User: The target is a plasmid stabilization system protein from Campylobacterales.

Target sequence: MIIKYSDRFEGEFFEVYTFIALDSIDMALKFKNELKKSIENISSMPYKNRKSTKINDDNIRELIFKTYVVPYKIEQNEIWILGIFNQNLWEL

Starting minibinder: QKYSKKIKKKAIALAKEELEKNSGGIFLFGSDDDDDDDDEERKHDAIMAMAVKLAKSLAKKLKAQ

What is the site like?

Model: It is a largely helical surface, with aromatic and aliphatic side chains bordered by charged ones. Every structure and binding effect here is computed, not measured.

User: How does D32E look for binding?

Model: Unremarkable, with predicted binding about unchanged. Neither acid at this binder loop position touches the target steadily. The starting design remains the incumbent, the best so far and the basis for further substitutions.

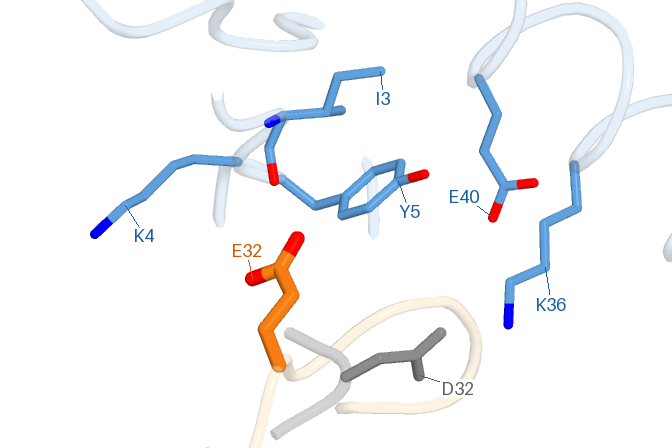
D32E, with the old side chain gray, the new one orange, and target residues including Tyr5, Lys36 and Glu40 blue. In every panel, a dashed line is a polar contact in that particular model; the text counts only contacts that most of the models share.

User: Does the K8P, G30S design hold the target more tightly?

Model: Seemingly not; its predicted grip loosens, and its placement is uncertain. In the incumbent, Lys8 forms a salt bridge with target Asp23, and Gly30's backbone hydrogen-bonds to target Glu10. Proline cannot form that bridge and may distort the binder's first helix.

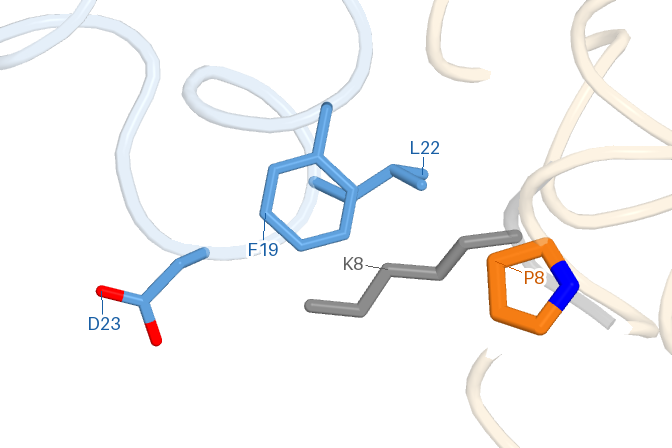
K8P with target Phe19, Leu22 and Asp23.

User: Is the K8R, A15S, L28I, A55L design a stronger binder?

Model: No, it is predicted to be far weaker. Both binder helices change, along with loop residue Leu28, which rests against target Phe13 and Phe14. No reliable structure emerges to reveal the cause.

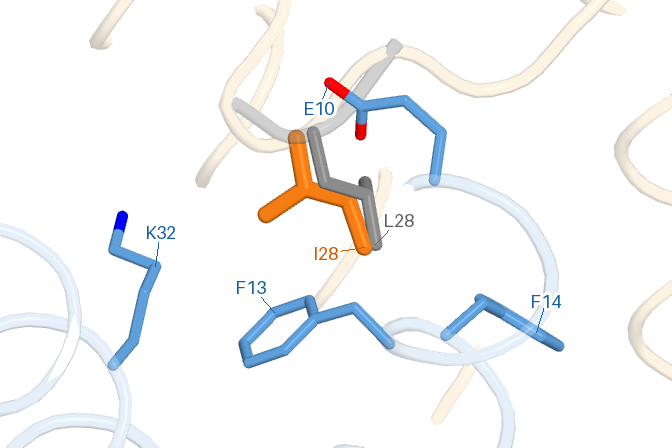
L28I with target Glu10, Phe13, Phe14 and Lys32.

User: After K5R and M48A, is the binder worse than the incumbent?

Model: No, it is expected to bind better, so both substitutions carry forward. Binder position 5 still meets target Phe19, and position 48, in the second helix, still meets target Tyr17. Binder Phe27 gains contact with target Glu10, and binder Glu41 pairs with target Lys36. The smaller alanine might let the binder settle differently, but its effect is not isolated.

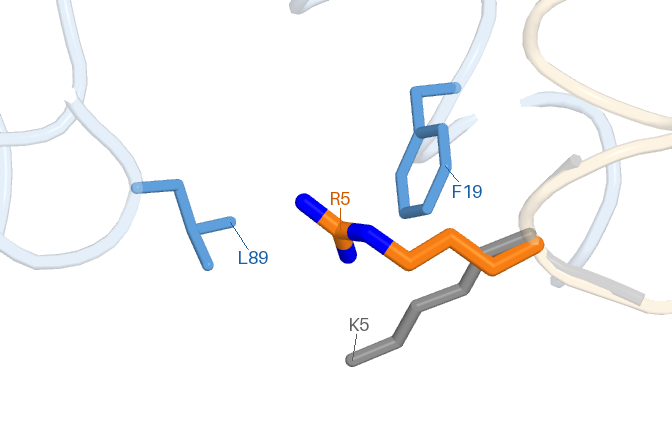
K5R with target Phe19 and Leu89.

User: R5H, K8E, E41P and A51L together would impair recognition. True?

Model: True, predicted recognition is badly impaired, with no dependable bound arrangement. Binder Glu8 could repel target Asp23, while proline in the second helix removes the acid that pairs with target Lys32 and Lys36.

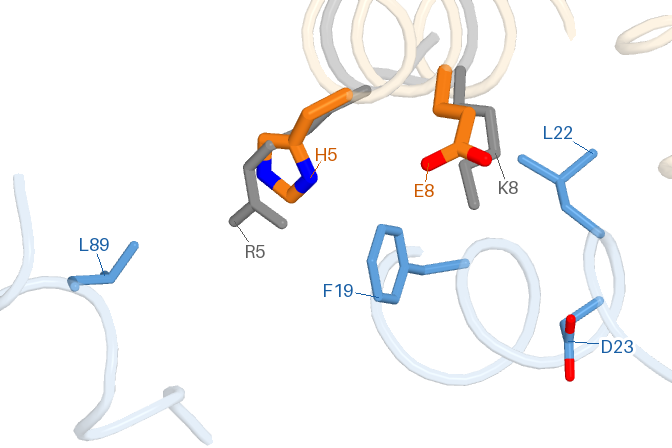
K8E and R5H with target Phe19, Leu22 and Asp23.

User: Does I12V hurt binding?

Model: No, it greatly helps predicted binding and joins the incumbent. This first-helix position keeps target Glu15, Thr18 and Phe19 but releases Phe14 and Leu22. Binder Lys9 now reaches target Phe19, and binder Ala55 target Leu22. The shorter side chain perhaps seats the helices better, outweighing lost salt bridges to target Lys32 and Lys36.

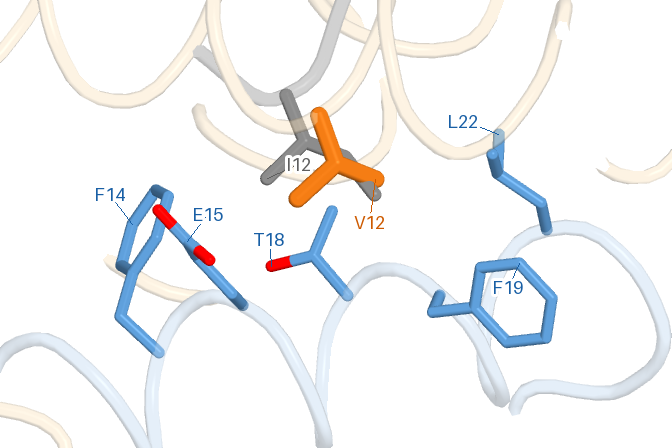
I12V with target Phe14, Glu15, Thr18, Phe19 and Leu22.

User: How do F27K, L28Y, F29W and K56V look?

Model: Very poor; computed binding deteriorates sharply. Binder Trp29 keeps its predecessor's contacts and adds a hydrogen bond to target Tyr5. However, binder Tyr28 loses target Phe13 and Tyr17, and some backbone bonds to target Glu10 vanish. The larger rings may crowd the loop.

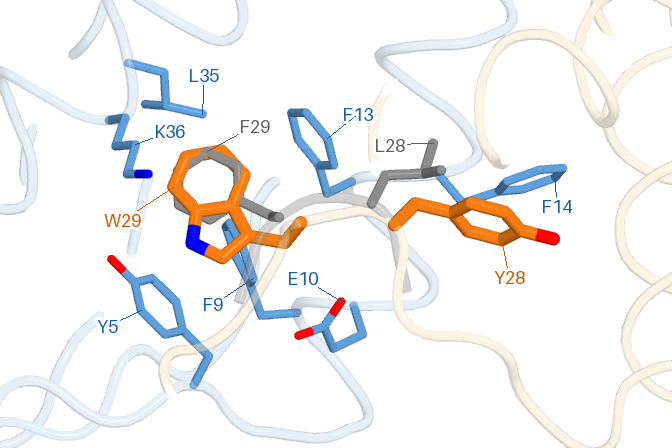
F29W and L28Y with target residues including Tyr5, Phe13 and Phe14.

User: Does the R5K, G24N, F27G, L28F design hold on more tightly?

Model: Seemingly not; its modelled grip loosens greatly. Binder Phe28 keeps leucine's aromatic neighbours but loses the backbone bond to target Lys32, and binder Gly27 only grazes target Glu10. A salt bridge from binder Lys5 to target Glu91 apparently cannot compensate.

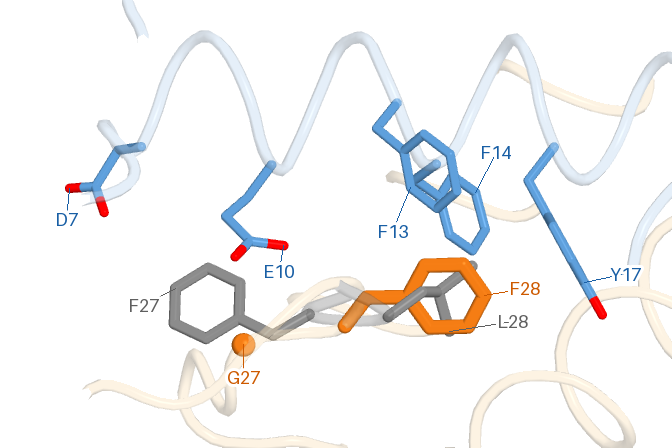
L28F and F27G with target Glu10, Phe13, Phe14 and Tyr17.

User: Is the G25N, K63E design stronger?

Model: No, it is a weaker binder in the prediction. Neither the loop position nor the second-helix one touches the target steadily, before or after, and binder Arg5 even gains a salt bridge to target Glu91. The contacts leave this unexplained.

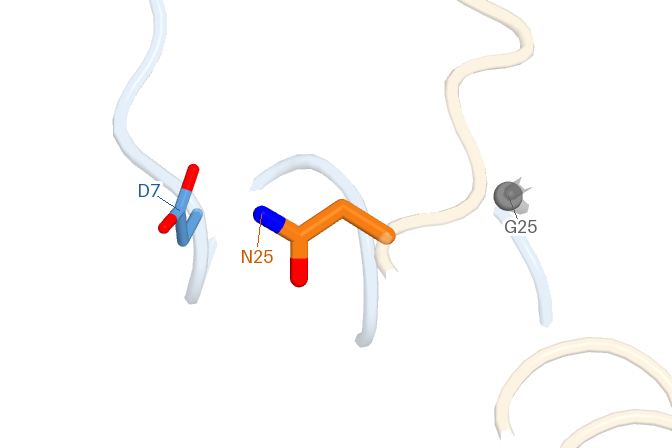
G25N with target Asp7.

User: After R5Y, K9T, L28F and V52F, is the binder worse than the incumbent?

Model: Yes, it is expected to bind far worse. Binder position 52 shifts from target Ile25 to Ala21 and Leu22, possibly displacing binder Ala55 from that leucine. Binder Thr9 scarcely reaches target Phe19, and binder Phe28 again lacks the backbone bond to target Lys32.

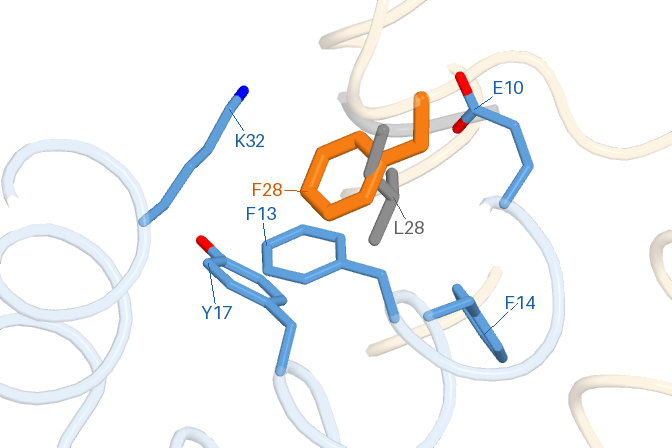
L28F with target Phe13, Phe14, Tyr17 and Lys32.

User: K9T, K16Y, D33Y and E41F would impair recognition. True?

Model: True, predicted recognition suffers severely. Salt bridges disappear between binder Lys16 and target Glu15, and between binder Glu41 and target Lys32. Uncharged rings probably suit these charged borders poorly, though reduced contact with target Phe19 may contribute.

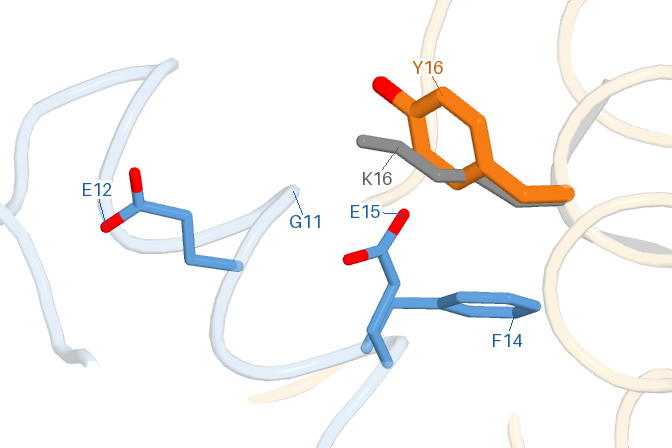
K16Y with target Gly11, Phe14 and Glu15.

User: Do Y3F and R5K hurt binding?

Model: No, computed binding is essentially unchanged, and the incumbent stays. Binder position 3 has no lasting contact either way, and lysine lies against target Phe19 as arginine does, suggesting that either long side chain serves.

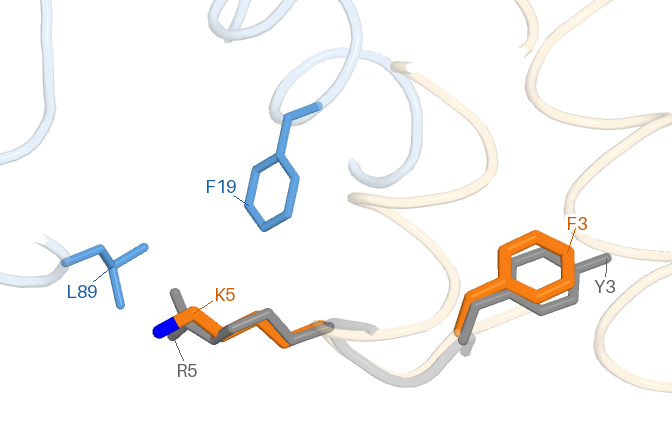
R5K and Y3F with target Phe19 and Leu89.

User: How do F27H and D33E look?

Model: Poor; predicted binding deteriorates. Either acid at binder position 33 merely brushes target Ile2. Binder His27 makes less contact with target Glu10 than phenylalanine does, and binder Leu28 loses target Tyr17, suggesting a less snug loop.

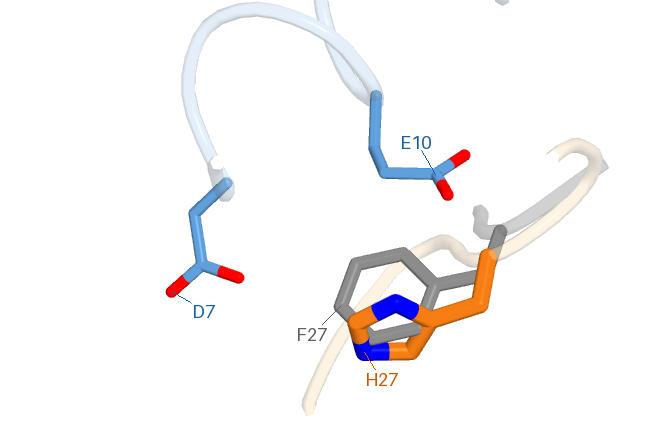
F27H with target Asp7 and Glu10.

User: Does the S31T, E41R, A51D, A55R design hold on more tightly?

Model: Seemingly not; its predicted grip is far looser and its position unresolved. Charges replace binder alanines facing target Phe14 and Leu22, probably a costly mismatch, and binder Arg41 could repel target Lys32.

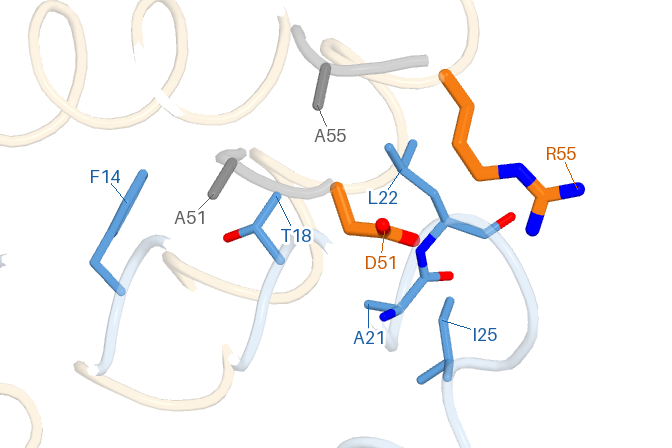
A51D and A55R laid onto the incumbent's pose, with target Phe14, Thr18 and Leu22.

User: Is the K2H, G30P, S31H, D32E design stronger?

Model: Yes, it is predicted to be stronger and becomes the incumbent. Binder Pro30 nestles against target Lys32 and Lys36. Binder His31 leans on target Tyr5, which serine only skims, and hydrogen-bonds to target Glu10. These gains may outweigh the loop's lost backbone bonds to target Glu10 and Lys32. Binder His2 and Glu32 make little or no contact, but no substitution is isolated.

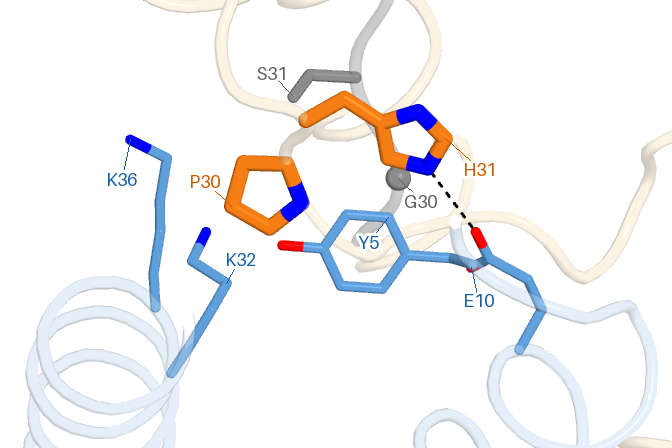
G30P and S31H, the old binder laid onto the new pose, with target Tyr5, Glu10, Lys32 and Lys36.

User: After Y3F, F27K, H31S and A51L, is the binder worse than the incumbent?

Model: Yes, modelled binding is far worse. Binder Ser31 lacks histidine's bond to target Glu10, binder Pro30 leaves both target lysines, and binder Ile26 leaves target Phe14. Binder Leu51 still meets that phenylalanine, but its bulk may help unseat the loop.

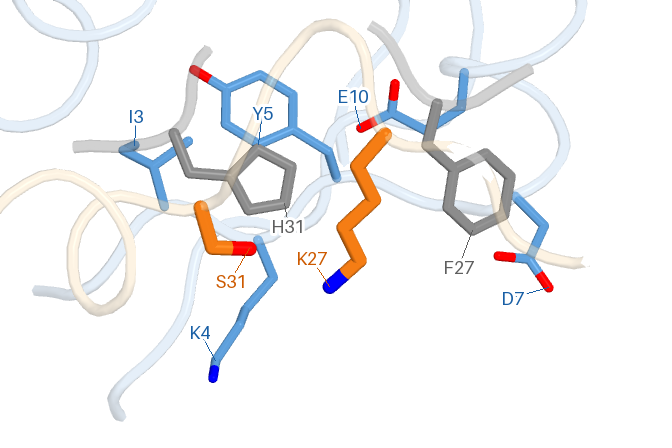
H31S and F27K with target Tyr5, Asp7 and Glu10.

User: Which design is best overall?

Model: The one carrying K2H, K5R, I12V, G30P, S31H, D32E and M48A. Its interface is confidently modelled, and its predicted binding far exceeds the starting design's.

Its sequence: QHYSRKIKKKAVALAKEELEKNSGGIFLFPHEDDDDDDDEERKHDAIAAMAVKLAKSLAKKLKAQ

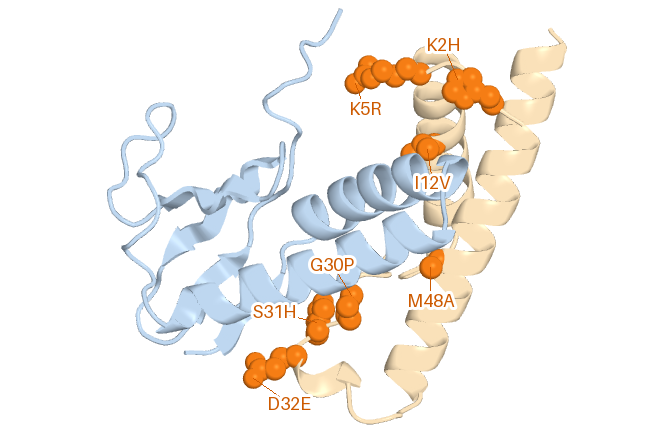
The final complex, target pale blue and binder pale orange, with substituted side chains as orange spheres.

User: What does this target want from a binder?

Model: The predictions favor a hydrophobic centre with carefully sized side chains. In the binder's loop, Leu28 covers target Phe13, Phe14 and Tyr17, while binder Phe29 sits among target Tyr5, Phe9, Phe13, Leu35 and Ile39. Binder Pro30 and His31 extend that patch.

On the binder's helices, they favor small nonpolar residues: Val12, the only improvement isolated, and probably Ala48, Ala51, Val52 and Ala55. At the rim, they favor long side chains at binder positions 5 and 9 against target Phe19, and positive charges at binder positions 8 and 16 opposite target Asp23 and Glu15.

They argue against aromatic rings at binder position 28, bulk or charge at 51 and 55, and proline in the contacting helices, although each warning rests on substitutions made in combination.